Scientist: The target is a DUF3870 domain-containing protein from Clostridia: MKRMDGRILVGGSAKPPKEVTVYQTMTVQLLIDTETNCIVETNFNLLSPLTQACLEELVNGYCLNDSLEPLFKEIKEKICLSTTGALIRAIKNAVERYKERALNLD

The starting antibody Fv, numbered sequentially along each chain, is: VH: EVQLVESGGGLVQPGGSLRLSCAASGFTFDDDYTHWVRQAPGKGLEWVAYIDPYDGYTDYADSVKGRFTISADTSKNTAYLQMNSLRAEDTAVYYCAREDPEGDDDYDYVLAYWGQGTLVTVSS VL: DIQMTQSPSSLSASVGDRVTITCRASQDIEKDLAWYQQKPGKAPKLLIYSASSLLSGVPSRFSGSGSGTDFTLTISSLQPEDFATYYCQQDERRRYTFGQGTKVEIK

Co-folded model of the target and the binder:
């Protein structure tokens, strides 16, 4: 089965706090199943494999038919980093891009 | 302090074109989304367009789609609105505004910074 | 697009009165609602984000409430400087839409 079958890749970016110098821009990519509207895979431009793995555990499988509020709340509670706000913003921006595609198909 | 200054407004005939500019200045330069919002005389606010500063993606209100083009030059911290095929109903004060996260929830995006607007009058 | 309906379109009240403005969204927007104040000849000014969170520097007499589709802006004791037009705006989608505005006039 091909990775892109029935799926699209969307991206979102956000600026981290100015005190964070390792990242100029925080970026996420979401691979989304267009039939279920659920996130299949998630990738962030992160240096830490641990942070990436933790975020994947929280985000992968989340369905966009539901409110994102519980997801963002859980990330804020469990991912306690100076970059957490930017990571959440990047996810929100990527989901917005997905929703914009869905509107344009009508 | 962050400031947004619109310019380029004026009087134009129907079918004409204008290019608006929105220059940002101050100690904080924000890479967040820039929007244009307009207000016809005596009327309410109408969102016009936004641009994603990270990849250049744009979106437009249906009333202007195909006629208006938003763009940005991040090196100058300036956004533009190219308005073509202008109509009388495009007569308005045009504001640029920028998103900024505020409060306890870092994922809320609101229009926290506004310029003072530039008037566009489309009249014969 | 998400339609935002404000009520009333105008009102007159006396200094010290409690003023309530309502905003209804055409679909569930959770708490993704902002309130703006606009004085004549000026750009809009953000007052409230996330339905109920006051922006720093906004007087405590302003409050917001609601979630889902029905939202309220309340001014607990109207002051002369509160003469303005107030707009709600959904930010659930970046294709922002505004209510038509409520003009508050002081008797």
């Amino acid at each position: 089965m091909k990775r892109m079958d029935g799926r699209i890749l969307v991206g979102g970016s956000a600026k981290p706090p100015k005190e964070v110098t390792v990242y100029q821009t925080m970026t996420v990519q979401l691979l989304i199943d267009t039939e279920t509207n659920c996130i299949v895979e998630t990738n962030f431009n992160l240096l830490s494999p641990l942070t990436q793995a933790c975020l994947e555990e929280l985000v992968n499988g989340y369905c966009l038919n539901d409110s994102l509020e519980p997801l963002f709340k859980e990330i804020k509670e469990k991912i306690c980093l100076s970059t957490t706000g930017a990571l959440i913003r990047a996810i929100k921006n990527a989901v917005e891009r997905y929703k914009e595609r869905a509107l344009n198909l009508d | 302090e962050v400031q947004l200054v619109e310019s380029g407004g004026g009087l134009v005939q129907p079918g004409g074109s204008l290019r608006l500019s929105c220059a940002a200045s101050g100690f904080t330069f924000d890479d967040d989304y820039t929007h244009w919002v307009r207000q016809a005389p005596g009327k309410g606010l109408e969102w016009v367009a936004y641009i994603d500063p990270y990849d250049g993606y744009t979106d437009y209100a249906d009333s202007v789609k195909g006629r208006f083009t938003i763009s940005a030059d991040t090196s100058k911290n300036t956004a533009y609105l190219q308005m073509n095929s202008l109509r009388a109903e495009d007569t308005a004060v045009y504001y640029c505004a920028r998103e900024d996260p505020e409060g306890d929830d870092d994922y809320d995006y609101v229009l926290a910074y506004w310029g003072q607007g530039t008037l566009v009058t489309v009249s014969s | 697009d998400i339609q935002m309906t404000q009520s009333p379109s105008s009102l007159s009240a006396s200094v010290g009165d409690r003023v309530t403005i309502t905003c209804r969204a055409s679909q569930d927007i959770e708490k993704d609602l902002a309130w703006y104040q606009q004085k004549p000849g000026k750009a809009p000014k953000l007052l409230i984000y996330s339905a109920s969170s006051l922006l720093s520097g906004v007087p405590s007499r302003f409050s917001g409430s609601g979630s889902g589709t029905d939202f309220t802006l309340t001014i607990s004791s109207l002051q002369p400087e509160d003469f303005a037009t107030y707009y709600c705006q959904q930010d659930e989608r970046r294709r922002y839409t505004f209510g038509q505005g409520t003009k508050v006039e002081i008797k």

Colleague: Every structure and binding outcome here comes from prediction rather than measurement.

Scientist: What happens to binding when the antibody carries VL R95T?

Colleague: Binding probably deteriorates, so the starting design remains the running best. In CDR-L3, R95 has no stable contact with the target, and threonine only grazes target E96 and E100. Removing a positive charge near those glutamates may be unfavorable, but no lost direct contact explains the result.

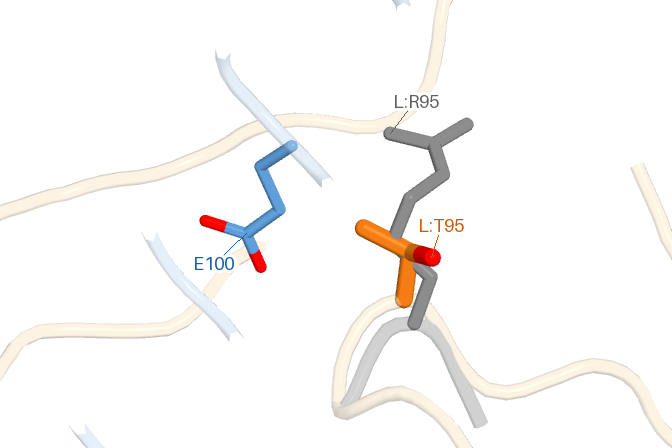
VL R95T near target E100, with the old side chain in gray, the new one in orange and the target in blue. Here and below, any dashes link polar atoms that lie close in one sampled model; the text follows the consensus of the predictions, so the two can differ.

Scientist: Does VH P101T strengthen the hold on the target?

Colleague: No, predicted binding stays roughly where it was, and the edit is set aside. The CDR-H3 proline rests against target R89, whereas threonine makes a backbone hydrogen bond to it. Elsewhere, VH Y57 loses its hydrogen bond to target E100, so the changes may offset each other.

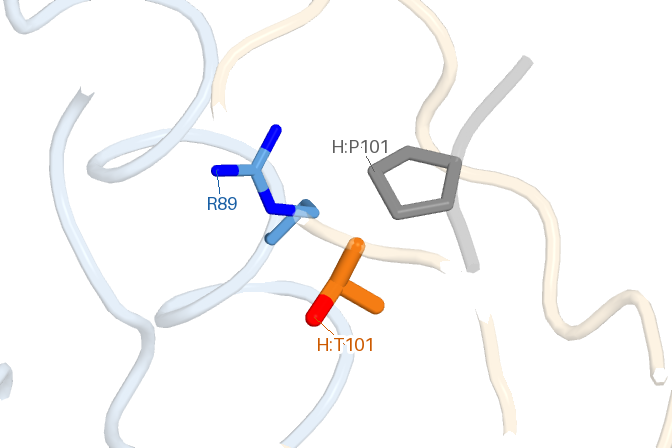
VH P101T beside target R89.

Scientist: Say we put VH Y50H into the binder. Gain, loss, or no real change?

Colleague: A large predicted loss, so tyrosine stays. From CDR-H2, Y50 hydrogen-bonds to E100 on a target helix. Histidine is shorter and may neither reach that glutamate nor fill the same space, though this design has no reliable pose to show it.

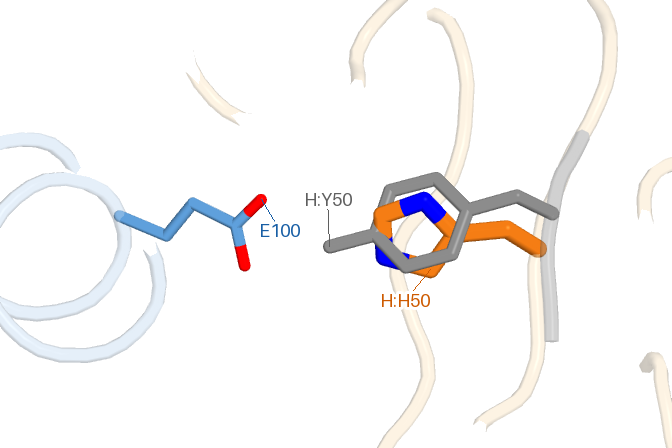
VH Y50H beside target E100.

Scientist: How does binding respond to VH Y50F, Y54N and D106A together?

Colleague: It probably weakens, and none is kept. Phenylalanine lacks the hydroxyl that VH Y50 offers target E100. In CDR-H2, Y54 lies against target S13, A14 and T25 and hydrogen-bonds to the K15 backbone, a surface asparagine would struggle to cover. D106, in CDR-H3, only brushes target G85 and R89. The new pose is uncertain, and no single edit can be blamed.

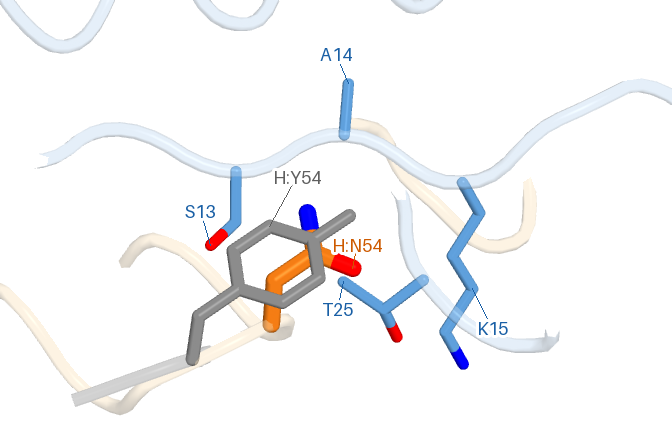
VH Y54N with target S13, A14, K15 and T25.

Scientist: Do VH Y33F and Y54M with VL R95G tighten binding?

Colleague: No, predicted binding gets much weaker, so the running best stands. In CDR-H1, Y33 sits against target N93, and phenylalanine keeps its ring but drops the hydroxyl. Methionine replaces the flat ring of VH Y54 with a flexible chain, while glycine may loosen CDR-L3. Any of these could matter, and the new contacts cannot be placed reliably.

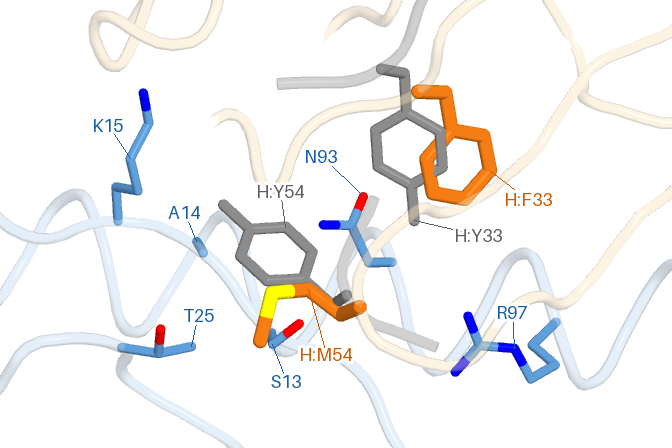
VH Y54M and Y33F with target S13, A14, K15, T25, N93 and R97.

Scientist: Suppose we combine VH D105G with VL E30P and R95H. Gain, loss, or neither?

Colleague: A predicted loss, and the edits are dropped. Glycine cannot make the salt bridge from CDR-H3 D105 to target K76. Proline in CDR-L1 removes a negative charge near target E69, but also the side chain that meets target S67, where E30 makes a hydrogen bond. Without a dependable pose, these effects and that of VL H95 remain unresolved.

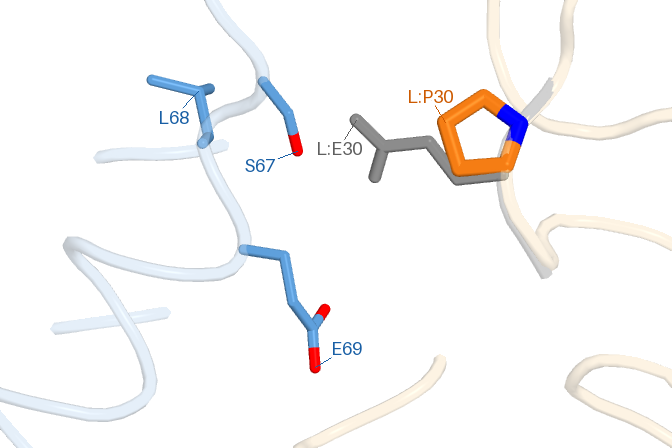
VL E30P laid onto the earlier design's pose, near target S67, L68 and E69.

Scientist: What happens with VH D31Q, Y50R and P101W?

Colleague: Binding probably deteriorates sharply, so nothing carries forward. D31, in CDR-H1, only skims target K15. Arginine could in principle pair with target E100, but it gives up the ring of VH Y50, and tryptophan may crowd the spot where VH P101 meets target R89. These are inferences, since no clear bound arrangement emerges.

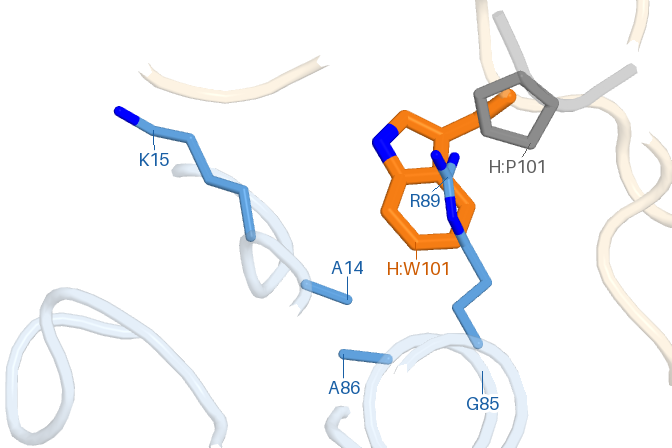
VH P101W laid onto the earlier design's pose, with target A14, K15, G85, A86 and R89.

Scientist: Does VL R93I strengthen the antibody's grip?

Colleague: No, computed binding is about the same, and arginine stays. In CDR-L3, R93 lies along target E96, K99 and L103 and forms a salt bridge with E96. Isoleucine preserves the packing against K99 and L103, while neighboring VL R94 takes up the bridge. That may cushion the edit, although hydrogen bonds to target S67 and E100 disappear elsewhere.

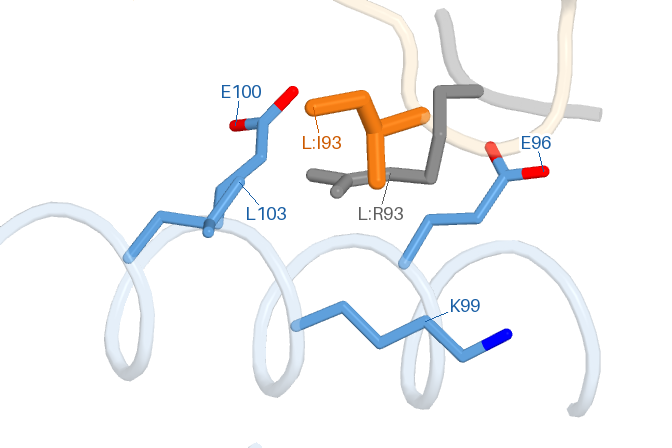
VL R93I with target E96, K99, E100 and L103.

Scientist: Say we make it VL R93D instead. Gain, loss, or no real change?

Colleague: A large loss is predicted, so arginine stays again. The pose is unresolved, but aspartate would bring negative charge toward target E96 and E100 and offer little nonpolar surface. Since isoleucine is tolerated, repulsion or poor packing is a likelier cause than simply losing the positive charge.

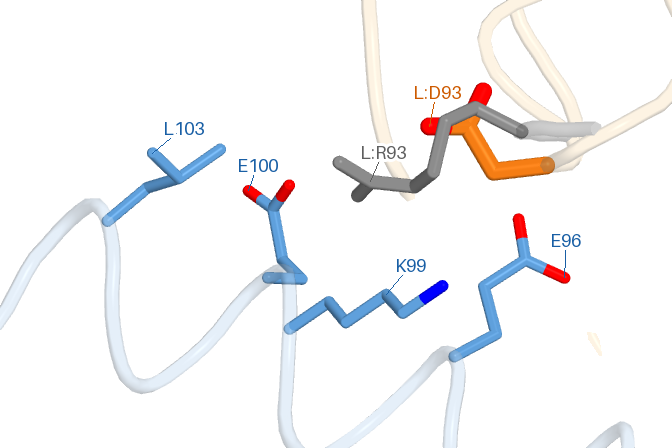
VL R93D with target E96, K99, E100 and L103.

Scientist: What happens to binding with VH Y109F?

Colleague: It probably improves, and this design becomes the running best. The CDR-H3 tyrosine hydrogen-bonds to the backbone of target R89 and leans on R89 and K92. Phenylalanine gives up that bond and settles against target K92 and E96. Without its hydroxyl, the ring may fit better along the carbon portions of those charged side chains.

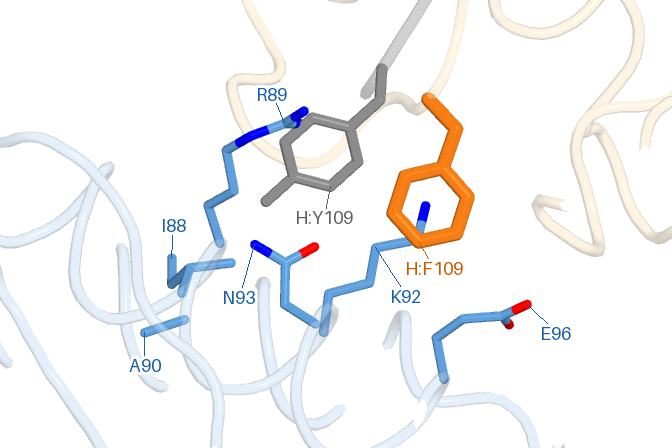
VH Y109F with target I88, R89, A90, K92, N93 and E96.

Scientist: Does adding VH Y33F and D108E with VL R95E strengthen that design's hold?

Colleague: No, binding is expected to be far weaker, so only VH Y109F carries on. In CDR-H3, D108 makes a backbone hydrogen bond to target R89, which a longer side chain might disturb. VL R95E reverses a charge near target E96, and VH Y33 loses its hydroxyl beside target N93. No trustworthy pose is available, and the effects cannot be separated.

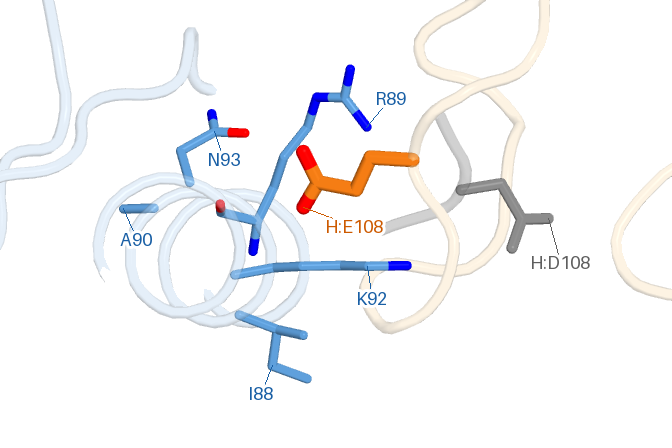
VH D108E laid onto the earlier design's pose, with target I88, R89, A90, K92 and N93.

Scientist: Suppose we introduce VH Y107W and F109W with VL E92L. Gain, loss, or neither?

Colleague: A predicted gain, and all three enter the running best. In CDR-H3, W107 keeps tyrosine's packing against target F72 and I88 and its backbone hydrogen bond to K92, and also reaches K76. VH W109 still lies against target K92 and E96. In CDR-L3, leucine gives up a salt bridge to target K99 and only grazes E96. The larger rings may outweigh that loss, though no edit is isolated.

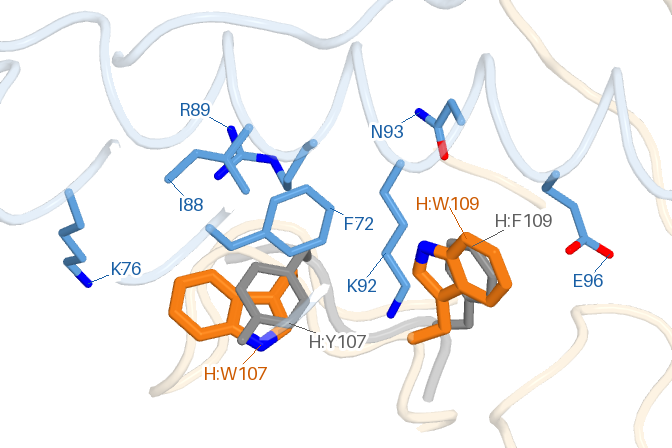
VH Y107W and F109W with target residues including F72, K76, I88, K92 and E96.

Scientist: How does binding fare with VH Y50F and D55E plus VL R94I?

Colleague: It probably falls steeply, and the running best is unchanged. VH Y50 loses the hydroxyl that bonds to target E100, and lengthening CDR-H2 D55 may strain its salt bridge with target R97. VL R94 hydrogen-bonds to target N93 and holds E96 through packing and a backbone hydrogen bond, while isoleucine's side chain is nonpolar. The new pose is too uncertain to show which contacts survive.

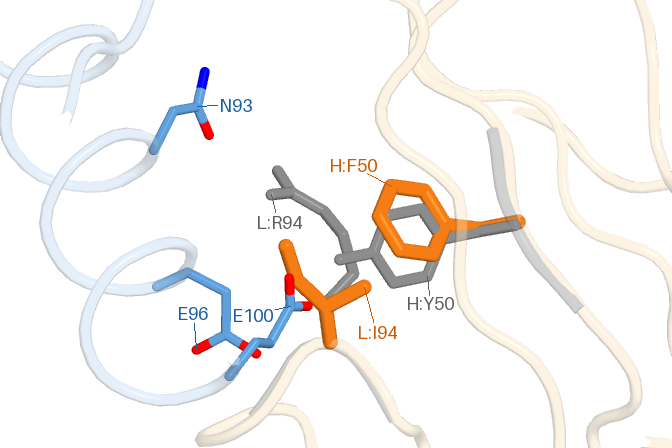
VL R94I and VH Y50F laid onto the earlier design's pose, with target N93, E96 and E100.

Scientist: Does VL L55Q make binding stronger?

Colleague: No, modelled binding stays about level, and the edit is not adopted. Neither residue at this CDR-L2 position makes lasting contact with the target. The salt bridge to target K76 passes from VH D106 to VH D105, apparently an even trade.

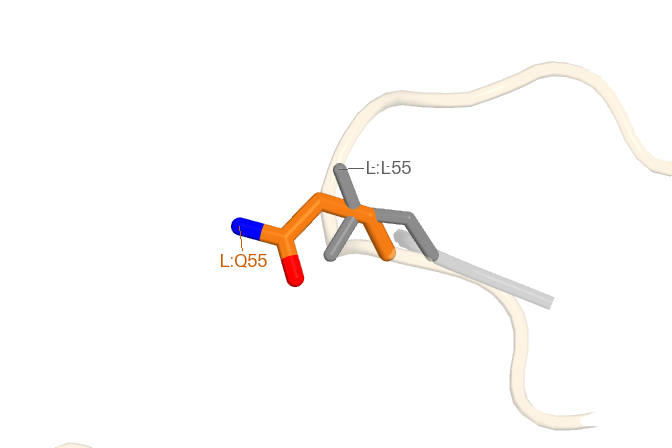
VL L55Q, with no target residue close enough to be drawn.

Scientist: Say we combine VH P101T with VL L55Q and Y96F. Gain, loss, or no real change?

Colleague: A computed gain, making this the running best. Proline and threonine at VH 101 both just brush target R89, and neither VL 55 nor VL 96, in CDR-L3, steadily touches the target before or after. Target K76 again switches from VH D106 to D105, and D106 leaves target G85. The contacts do not explain the gain. P101T and L55Q each look neutral alone, but Y96F has no separate test, so the credit belongs to the combination.

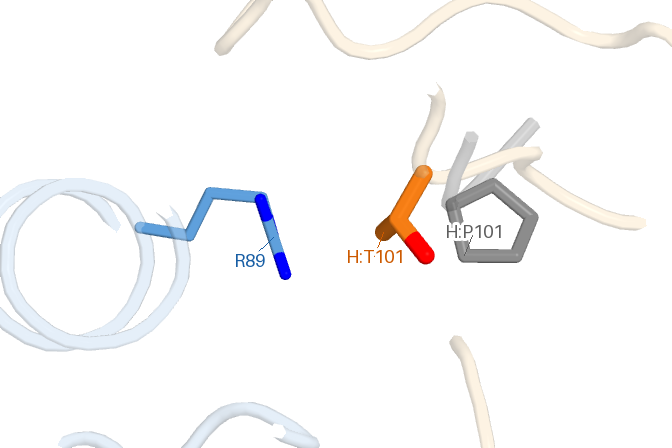
VH P101T next to target R89.

Scientist: What happens when the binder carries VH D31P and D59K with VL R95P?

Colleague: Binding probably deteriorates greatly, and the edits are discarded. In CDR-H2, K59 turns a like-charge pairing with target E100 into a salt bridge. However, the prolines lose light touches on target K15 and E96, and VL R93 loses its packing and salt bridge with E96. VH D106 takes target K76 back from D105 and engages G85 and R89. The prolines may distort their loops enough to outweigh the new bridge, though the lysine cannot be cleared either.

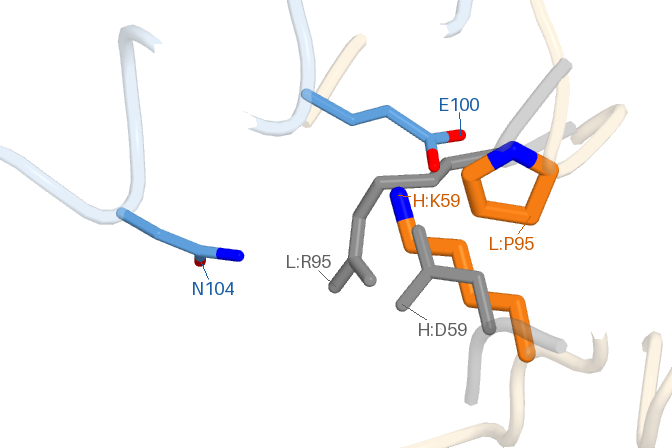
VH D59K and VL R95P with target E100 and N104.

Scientist: Which design is best overall?

Colleague: The one carrying VH P101T, Y107W and Y109W with VL L55Q, E92L and Y96F. It is predicted to bind far better than the start, with a confidently modelled interface: VH: EVQLVESGGGLVQPGGSLRLSCAASGFTFDDDYTHWVRQAPGKGLEWVAYIDPYDGYTDYADSVKGRFTISADTSKNTAYLQMNSLRAEDTAVYYCAREDTEGDDDWDWVLAYWGQGTLVTVSS VL: DIQMTQSPSSLSASVGDRVTITCRASQDIEKDLAWYQQKPGKAPKLLIYSASSLQSGVPSRFSGSGSGTDFTLTISSLQPEDFATYYCQQDLRRRFTFGQGTKVEIK

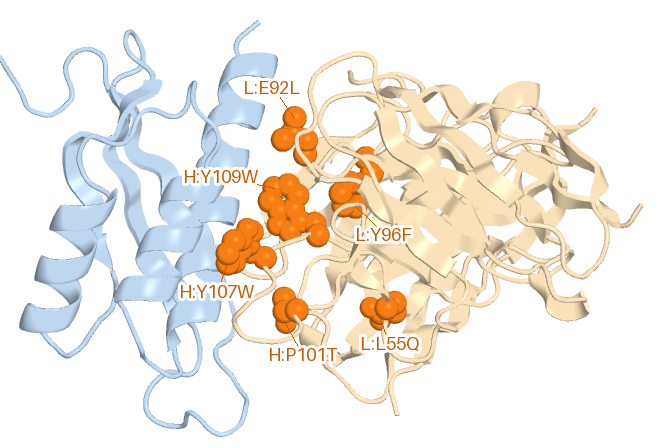
The whole final complex, with the target in pale blue, the binder in pale orange and side chains that differ from the start as orange spheres.

Scientist: So what does this target want from a binder?

Colleague: The predictions favor large aromatic side chains against its helices, with VH 107 on target F72 and I88, and VH 109 along target K92 and E96. They also favor keeping VH Y33 against target N93 and VH Y54 over target S13, A14 and T25. Tyrosine remains the safer choice at VH 50, although its bond to target E100 is not among the final contacts.

Around those rings, the favored designs match charges: VH D52 and D55 face target R97, VH D105 faces target K76, and VL R93 and R94 engage the patch around target E96. VL 93 tolerates isoleucine, but the predictions argue against aspartate there. They also counsel caution at VL R95, since every design replacing it fares worse despite its sparse contacts.